# An antibody Fv against a helical face of HPr

The binder covers a mostly helical surface of the phosphocarrier protein HPr from Clostridia: an acidic helix, the end of a neighboring helix, and nearby loop and strand residues. All structures and affinity changes here come from computation, with no measurement behind them.

Target: MVSEKVIVLNPTGLHARPAAQLIKTAAQFKSHIIISKDNQQGSAKSLIALLGLGIRQGTEITVMAEGPDEEDALSSLIELIRSGFGELKSY

Starting Fv: VH: EVQLVESGGGLVQPKGSLKLSCAASGFTFSSLAMNWVRQAPGKGLEWVARISSKKFNYVTYYADSVKDRFTISRDDSQSMLYLQMNNLKTEDTAMYYCVRIPYTYWGQGTSVTVSS VL: DIQMTQSPASLSASVGETVTITCRASGNIKNYLAWFQQKQGKSPQLLVYNANNLADGVPSRFSGSGSGTQYSLKINSLQPEDFGSYYCQHRDNKPSTFGGGTKLEIK

Here is the predicted structure of the unmutated complex.
């Protein structure tokens, strides 16, 4: 199992469109992938679970992955979240 | 936008050496594992080598066909991926692609021809 | 190790026809299979992931199906831009995970 903390930077947080993008990326991996916020968690492969976490801009979350491709799964999701889902201003 | 640009291909004689480069931009290069995939003329895709990210200690993996002849490396400060190819054989003739996980971003490729 | 056997190796078809390309795995790969399109002179592009999910921007005339060891890519009503090569890939950390490819040519 591998994990990393990340702060959600995009203005809309993990609402429907960013959550859908996260799920599409997560679905490419065999690993179990869990998003944690405080004492709540949900599968990164479930839209209902992700929306239920109420993740907004500025929220710190933990991404956890366990499985044969856990390193790539974690790294890919962290990079997607840090990129801001196409909502961050370019400089 | 993610960009991967390979260079360093060319014509080389058997038993010669060549070093390929891949310049990466548009993402945090140090955070992701990187791969080389090749395609011989008129043939299918063949995975060649992989190097893990800094977080996972830069572990390297090679296809049996290139083991002990090829070395994958990376320079995270310059966002560069490399493939050092030694003791080249005619069967190494191929287009070489730089590929980011999860295989959604591919470079344009650089051509290597091993011929006497 | 899982080996991927792709068929046919080449296929000729006319614009407007429907074609199916198949990929067989040597063991159960639990839908962790992708399909790529490669147009002549270009790098491969992702079409389908997780056996049946279309990648962004892929026309709905493409569809993936299958489970266990048997998978298919179907292209309905072929268009001129669909001719090229197609590869399946088992999404795993093991080397040599691609199928041998299918060249789709205009009849």
């Amino acid at each position: 199992m591998v994990s990393e903390k990340v702060i959600v930077l995009n203005p809309t947080g993990l609402h429907a469109r960013p959550a859908a993008q996260l799920i599409k990326t997560a679905a490419q991996f065999k690993s179990h992938i869990i998003i944690s916020k405080d004492n709540q968690q949900g599968s990164a492969k479930s839209l209902i679970a992700l929306l239920g976490l109420g993740i907004r801009q500025g929220t710190e979350i933990t991404v956890m992955a366990e499985g044969p491709d856990e390193e790539d799964a974690l790294s890919s999701l962290i990079e997607l979240i840090r990129s801001g889902f196409g909502e961050l201003k370019s400089y | 936008e993610v960009q991967l640009v390979e260079s360093g291909g060319g014509l080389v004689q058997p038993k010669g050496s060549l070093k390929l480069s891949c310049a990466a931009s548009g993402f945090t290069f140090s955070s992701l594992a990187m791969n080389w995939v090749r395609q011989a003329p008129g043939k299918g895709l063949e995975w060649v080598a992989r190097i893990s990210s800094k977080k996972f200690n830069y572990v390297t993996y090679y296809a049996d066909s290139v083991k002990d002849r090829f070395t994958i490396s990376r320079d995270d400060s310059q966002s560069m991926l490399y493939l050092q190819m030694n003791n080249l054989k005619t069967e190494d003739t191929a287009m070489y692609y730089c590929v980011r996980i999860p295989y959604t971003y591919w470079g344009q490729g650089t051509s290597v021809t091993v011929s006497s | 190790d899982i080996q991927m056997t792709q068929s046919p190796a080449s296929l000729s078809a006319s614009v407007g026809e429907t074609v199916t390309i198949t990929c067989r795995a040597s063991g159960n790969i639990k839908n962790y299979l992708a399909w790529f399109q490669q147009k002549q002179g270009k790098s491969p592009q992702l079409l389908v992931y997780n056996a049946n999910n279309l990648a962004d921007g892929v026309p709905s005339r493409f569809s993936g199906s299958g489970s266990g060891t048997q998978y298919s890519l179907k292209i309905n009503s072929l268009q001129p831009e669909d001719f090229g090569s197609y590869y399946c890939q088992h999404r795993d950390n093991k080397p040599s995970t691609f199928g041998g490819g299918t060249k789709l040519e205009i009849k």

Numbering is sequential along each chain. Binder residues are marked heavy or light, and all others belong to the target. Each step mutates the reference, the best design so far, which is replaced only when a variant improves on it.

## The heavy chain along the acidic helix

Step 1 makes heavy L32I + heavy F56L + heavy R100D, and predicted affinity falls sharply. In the reference, heavy L32 in CDR-H1 rests on target S75 and E79, heavy F56 in CDR-H2 covers V2 and E71, and heavy R100 in CDR-H3 grazes E79. The variant cannot be placed reliably. An aspartate near E79 may be repelled, but the mutations are not tested separately.

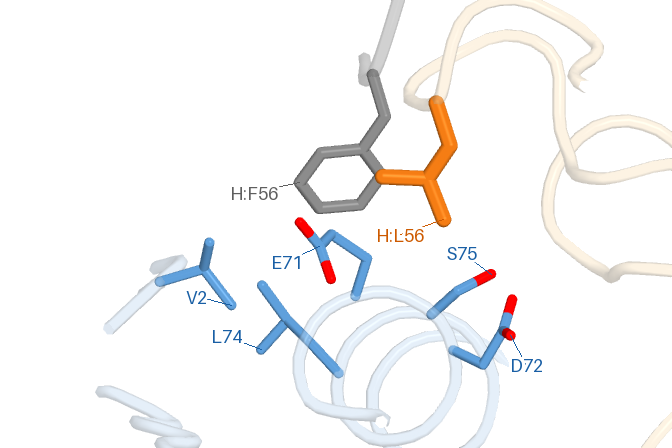
Heavy F56L near target V2 and E71, with the old side chain gray, the new one orange and target residues blue. Here and below, any dashes link polar atoms that lie close in one sampled model; a bond that most other predictions lack is treated as absent in the text.

With heavy L32I + heavy F56Y in step 2, predicted affinity is about unchanged, so the starting design remains the reference. The isoleucine still meets target S75 and E79, the tyrosine still covers V2 and E71, and heavy K55 gains a salt bridge to E4. These conservative replacements appear to do the same job as the originals.

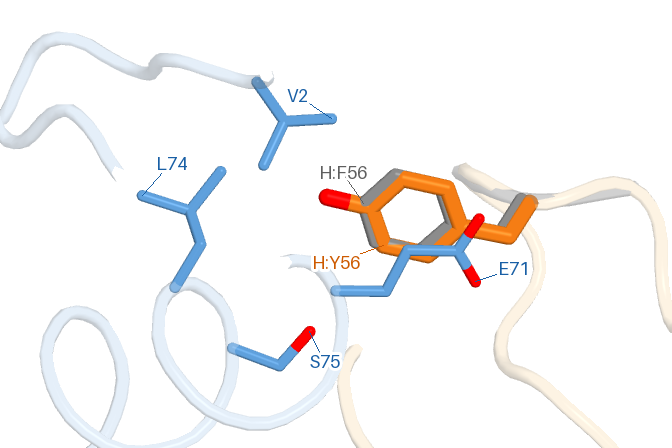
Heavy F56Y beside target V2, E71, L74 and S75.

Step 3, heavy L32Y + heavy T104R + light N93G, leaves predicted affinity roughly level and is not kept. The tyrosine retains target S75 and E79, heavy R104 loses a faint contact with Q28, and light G93 skims P68, D69 and D72. Heavy S31 gains a hydrogen bond to E79 and heavy R50 a salt bridge to E71, while heavy T28 loses its backbone bond to E79. Gains and losses may cancel.

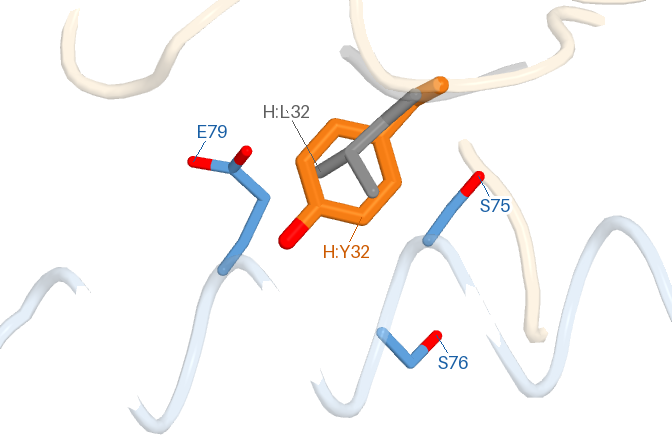
Heavy L32Y beside target S75, S76 and E79.

## Around target Q28 and the strand

Predicted affinity falls steeply in step 4, with heavy P102G alone. This CDR-H3 proline sits against target F29, and without it no dependable pose emerges. Glycine removes both a nonpolar ring and a backbone restraint, so the loop probably loses shape as well as contact.

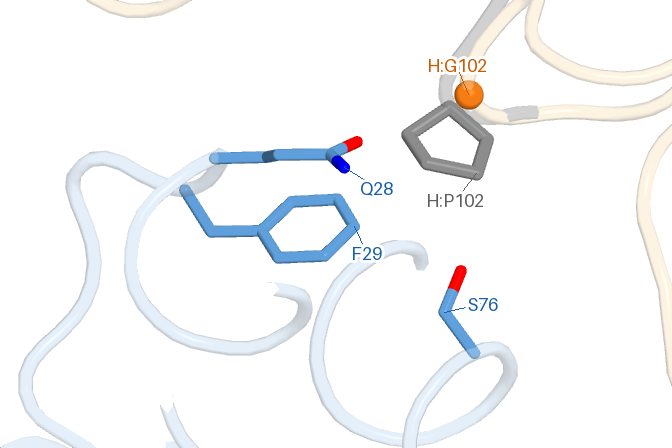
Heavy P102G near target Q28, F29 and S76.

Step 5 tries heavy K55R + light Y49R, and predicted affinity falls. Heavy K55 only brushes the target, whereas the arginine forms a salt bridge with E4, bonds to the S3 backbone and touches L74. The framework residue light Y49 lies across A27 and Q28, but its replacement keeps only Q28. Losing that aromatic cover may outweigh the new heavy-chain contacts.

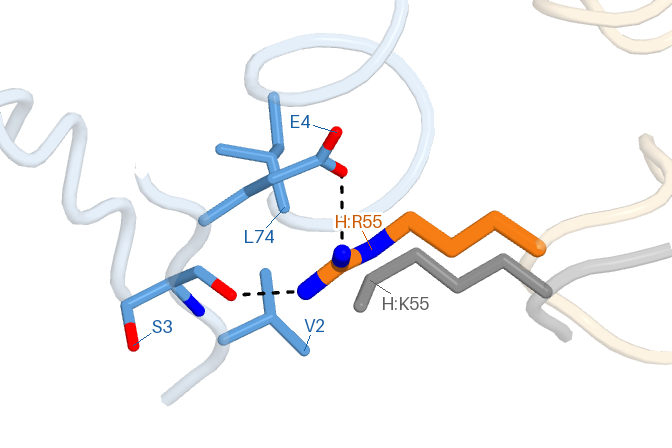
Heavy K55R beside target S3, E4 and L74.

For heavy K55N + light Y49Q, step 6, predicted affinity falls a long way. The short, neutral heavy N55 hardly reaches target E4. Light Q49 hydrogen-bonds to Q28 and the K24 backbone but gives up A27. New polar bonds seem a poor substitute for the ring, although the lost lysine charge may also matter.

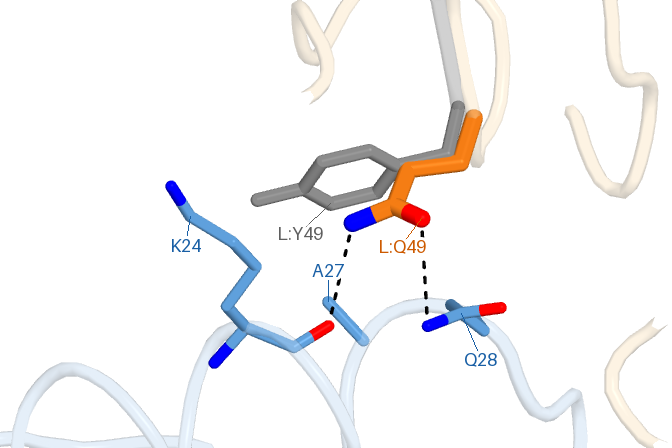
Light Y49Q beside target K24, A27 and Q28.

## CDR-H1 and the light-chain flank

In step 7, heavy T28F + heavy K55R, predicted affinity rises, and the pair enters the reference. Heavy F28 gives up the threonine's side-chain hydrogen bond to target E79, keeps the backbone one, and spreads its ring over E79, R82 and S83. Long charged side chains have carbon stems on which a ring can rest. Heavy R55 again engages E4 and the S3 backbone. Elsewhere, heavy S31 settles against E79 and light N93 bonds to the D72 backbone. Either mutation could supply the gain.

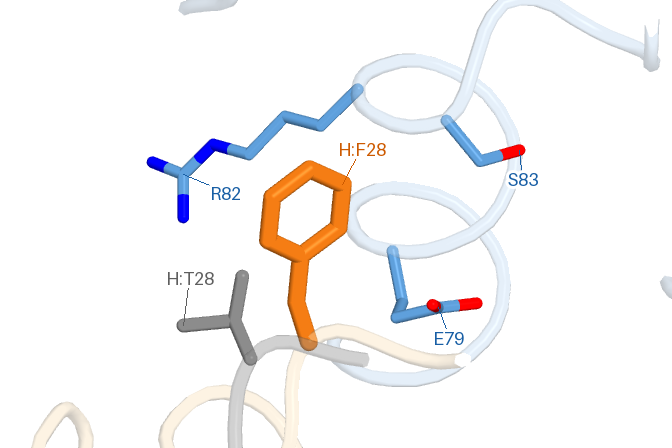
Heavy T28F beside target E79, R82 and S83.

Step 8 introduces heavy F56E + light Y49R + light D56Y, and predicted affinity falls heavily. With no trustworthy pose, only the old contacts offer clues. The mutations remove aromatic cover from target V2 and E71 and from A27 and Q28, along with light D56's salt bridge to K24. Heavy E56 would also bring like charge toward E71.

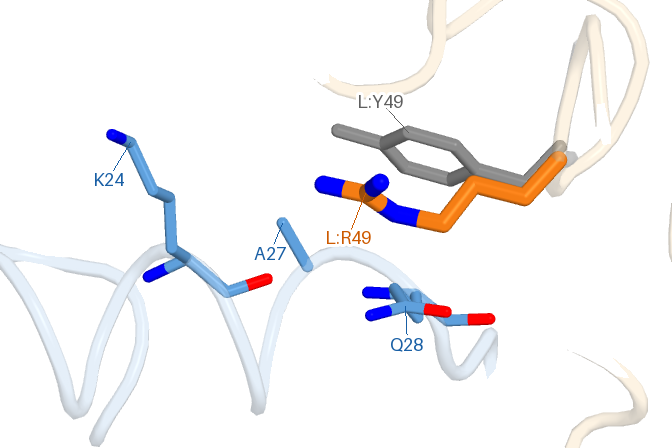
Light Y49R near target K24, A27 and Q28, with the variant laid onto the earlier design's pose.

Under light R91S, step 9, predicted affinity falls. This CDR-L3 arginine makes only glancing contact with target Q28, and the serine makes none that lasts. So small a contact change does not readily explain the result.

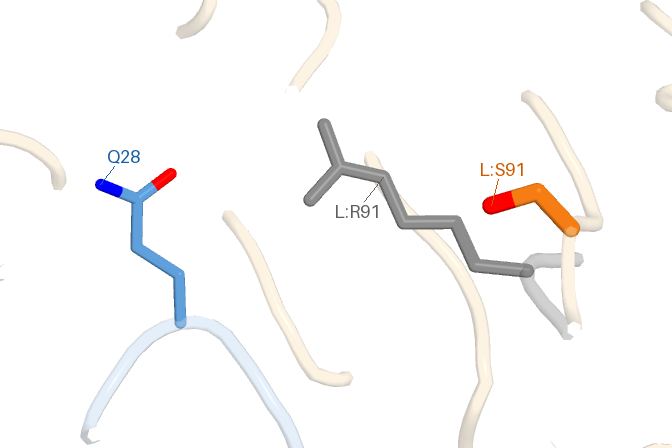
Light R91S near target Q28.

Step 10 is heavy F28Q, and predicted affinity falls. Glutamine holds none of the ring's contacts with target E79, R82 and S83, and even the backbone bond goes. Heavy S31 leaves E79, while light N50 and light N93 lose bonds to the A27 and D72 backbones. The phenylalanine may help seat the whole Fv.

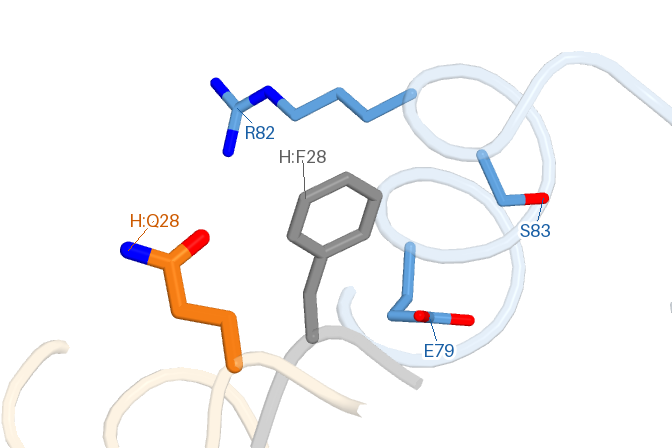
Heavy F28Q near target E79, R82 and S83.

Heavy S31N follows in step 11, where predicted affinity falls. The backbone hydrogen bond to target S75 survives, but the side chain exchanges its packing against E79 for a hydrogen bond to R82. Light N93 also loses a bond to the P68 backbone. The new hydrogen bond, which must compete with water, apparently fails to repay these losses.

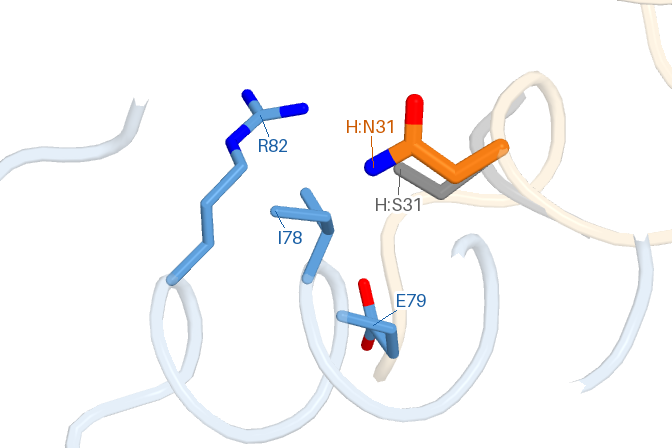
Heavy S31N beside target I78, E79 and R82.

## From target D72 to R82

Step 12 combines heavy R50K + heavy I101Y + light Y32T, and predicted affinity falls sharply. Heavy K50 preserves the salt bridge to target D72, and heavy Y101 keeps D72 while adding F29. Light T32 retains P68 but loses target K30, and light N93 loses its bond to the D72 backbone. The missing light-chain ring or crowding in CDR-H3 could be responsible.

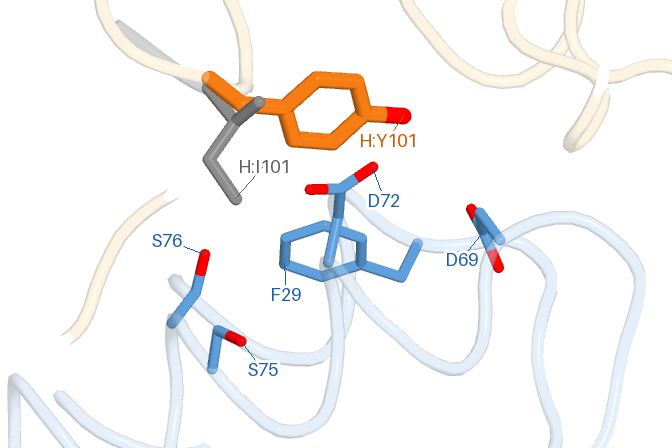
Heavy I101Y among target F29, D69, D72, S75 and S76.

With heavy S31F in step 13, predicted affinity rises, giving a new reference. The backbone bond to target S75 remains, and side-chain contact extends from E79 to I78 and R82. As the only mutation, it earns the credit, probably by burying more nonpolar surface along the helix.

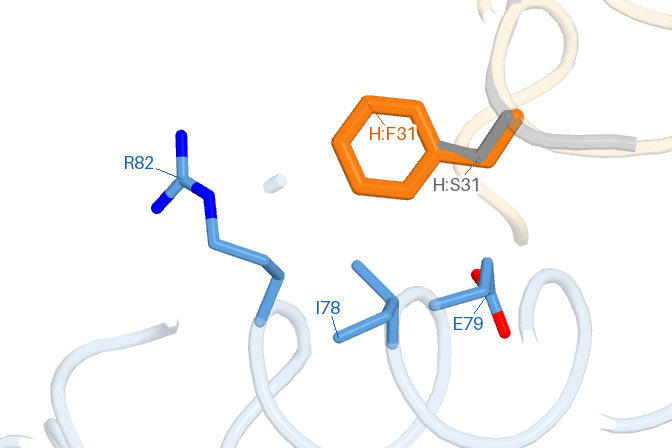
Heavy S31F beside target I78, E79 and R82.

Predicted affinity falls with step 14, heavy L32V + light D92Y. Valine still touches target S75 and E79, and light Y92 is as marginal at P68 as the aspartate. Heavy R100 gains a salt bridge to E79, while light N93 comes away from D69. These modest changes leave the cause unclear.

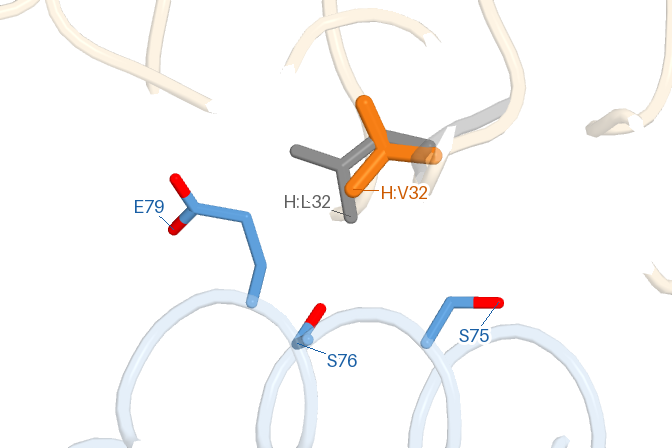
Heavy L32V beside target S75, S76 and E79.

Step 15 brings heavy F31E + light P95S + light S96A; predicted affinity rises, and all three are carried forward. Heavy E31 gives up target I78 but keeps the S75 backbone bond, still lies along E79 and R82, and adds a salt bridge to R82. Heavy R55 leans onto E4 and loses its bond to S3. Neither light position has a lasting target contact before or after. The salt bridge is a plausible cause, but an effect on the shape of CDR-L3 cannot be excluded.

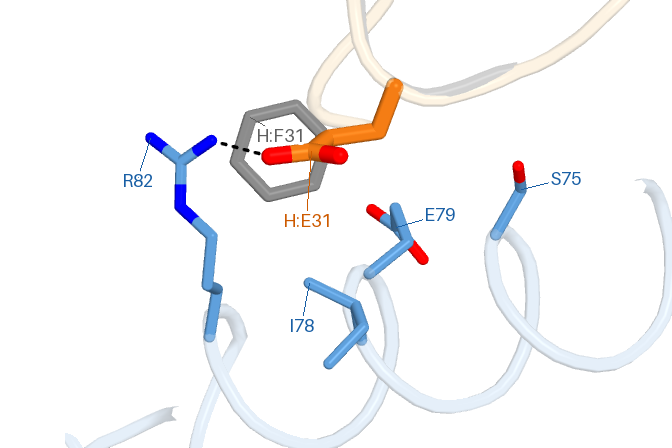
Heavy F31E beside target S75, I78, E79 and R82.

## The P68 loop and the adjoining helix

In step 16, heavy F56L + heavy T104S + light Y32P, predicted affinity falls steeply. The pose shifts: heavy position 56 moves from target V2 and E71 to E79, and light position 32 abandons target K30 and a hydrogen bond with D69 for V2. Heavy S104 loses a faint Q28 contact, heavy E31 loses its S75 bond and R82 packing, and heavy R55 no longer rests on E4. The two aromatic residues may help fix the Fv's orientation.

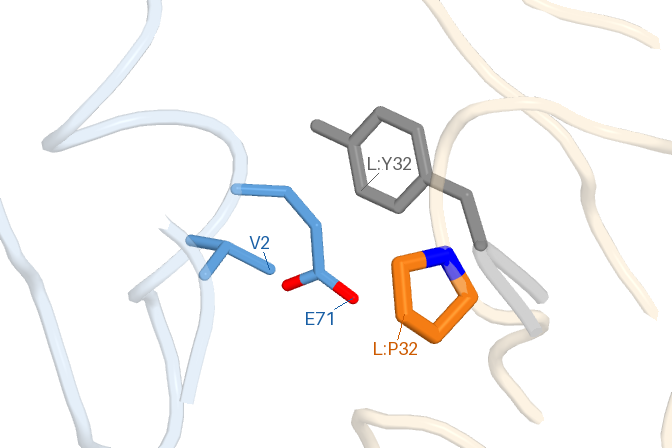
Light Y32P near target V2 and E71, with the old binder laid onto the new pose.

Step 17 tests heavy F28V + heavy L32I + light N93H, and predicted affinity falls. Heavy V28 keeps target E79 and S83 but misses R82, against which heavy E31 also stops packing. Heavy I32 loses S75. Light N93 hydrogen-bonds to the P68 backbone and touches D69 and E71, whereas histidine merely grazes P68. Since heavy L32I is tolerated in step 2, the other mutations are likelier causes.

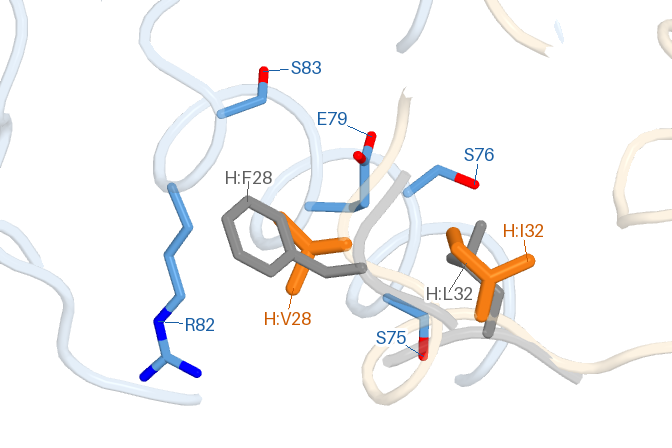
Heavy F28V + heavy L32I beside target S75, E79, R82 and S83.

With heavy L32Q + light D92V in step 18, predicted affinity falls by a wide margin. Glutamine adds a bond to the target S75 backbone but loses leucine's contact with E79. Light V92 drops slight contacts with P68 and D72, and light K94 gains a salt bridge to E71. Burying a polar amide in place of leucine may be costly, though light D92 is also replaced in step 14 and could matter itself.

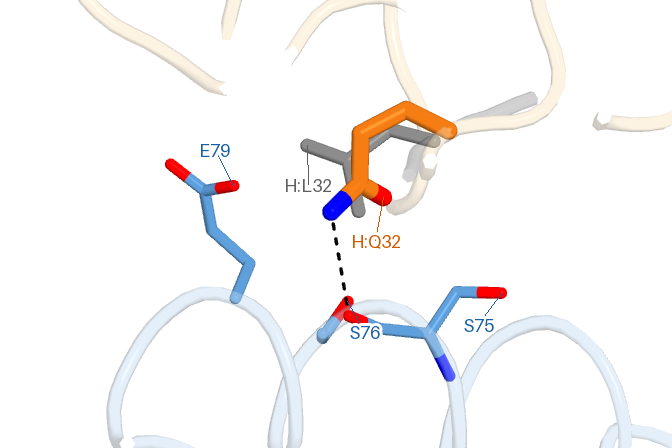
Heavy L32Q beside target S75, S76 and E79.

## The whole interface

The best design comes from step 15, with predicted affinity far above the start and a confidently modelled interface. It carries heavy T28F + heavy S31E + heavy K55R + light P95S + light S96A.

Final Fv: VH: EVQLVESGGGLVQPKGSLKLSCAASGFFFSELAMNWVRQAPGKGLEWVARISSKRFNYVTYYADSVKDRFTISRDDSQSMLYLQMNNLKTEDTAMYYCVRIPYTYWGQGTSVTVSS VL: DIQMTQSPASLSASVGETVTITCRASGNIKNYLAWFQQKQGKSPQLLVYNANNLADGVPSRFSGSGSGTQYSLKINSLQPEDFGSYYCQHRDNKSATFGGGTKLEIK

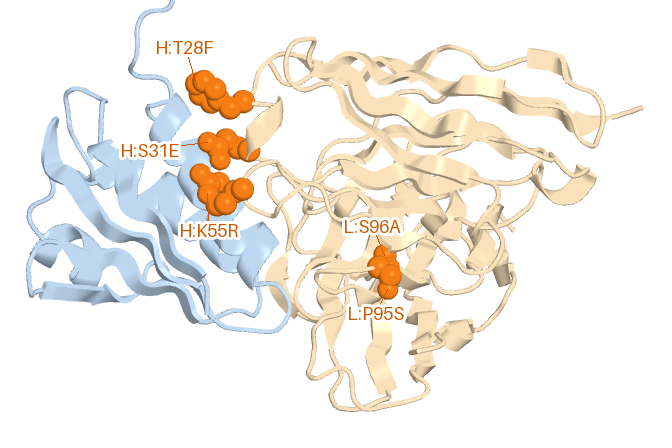
The final complex, with the target pale blue, the binder pale orange and side chains that differ from the start as orange spheres.

Along the acidic helix, the predictions favor side chains that lie against target E79 and R82: phenylalanine at heavy 28, and phenylalanine or glutamate at heavy 31, where glutamate also pairs with the arginine. Heavy 32 suits leucine, with isoleucine and tyrosine tolerated in some combinations. The favored design also matches charges, pairing heavy R50 with target D72, heavy R55 with E4 and light D56 with K24.

Elsewhere, the predictions favor proline at heavy 102 and arginine at light 91, each tested alone. Combined mutations suggest keeping aromatic rings at heavy 56, light 32 and light 49, and light N93 against the P68 loop. The changes to avoid are glycine in place of the CDR-H3 proline and the exchange of broad packing for an isolated hydrogen bond.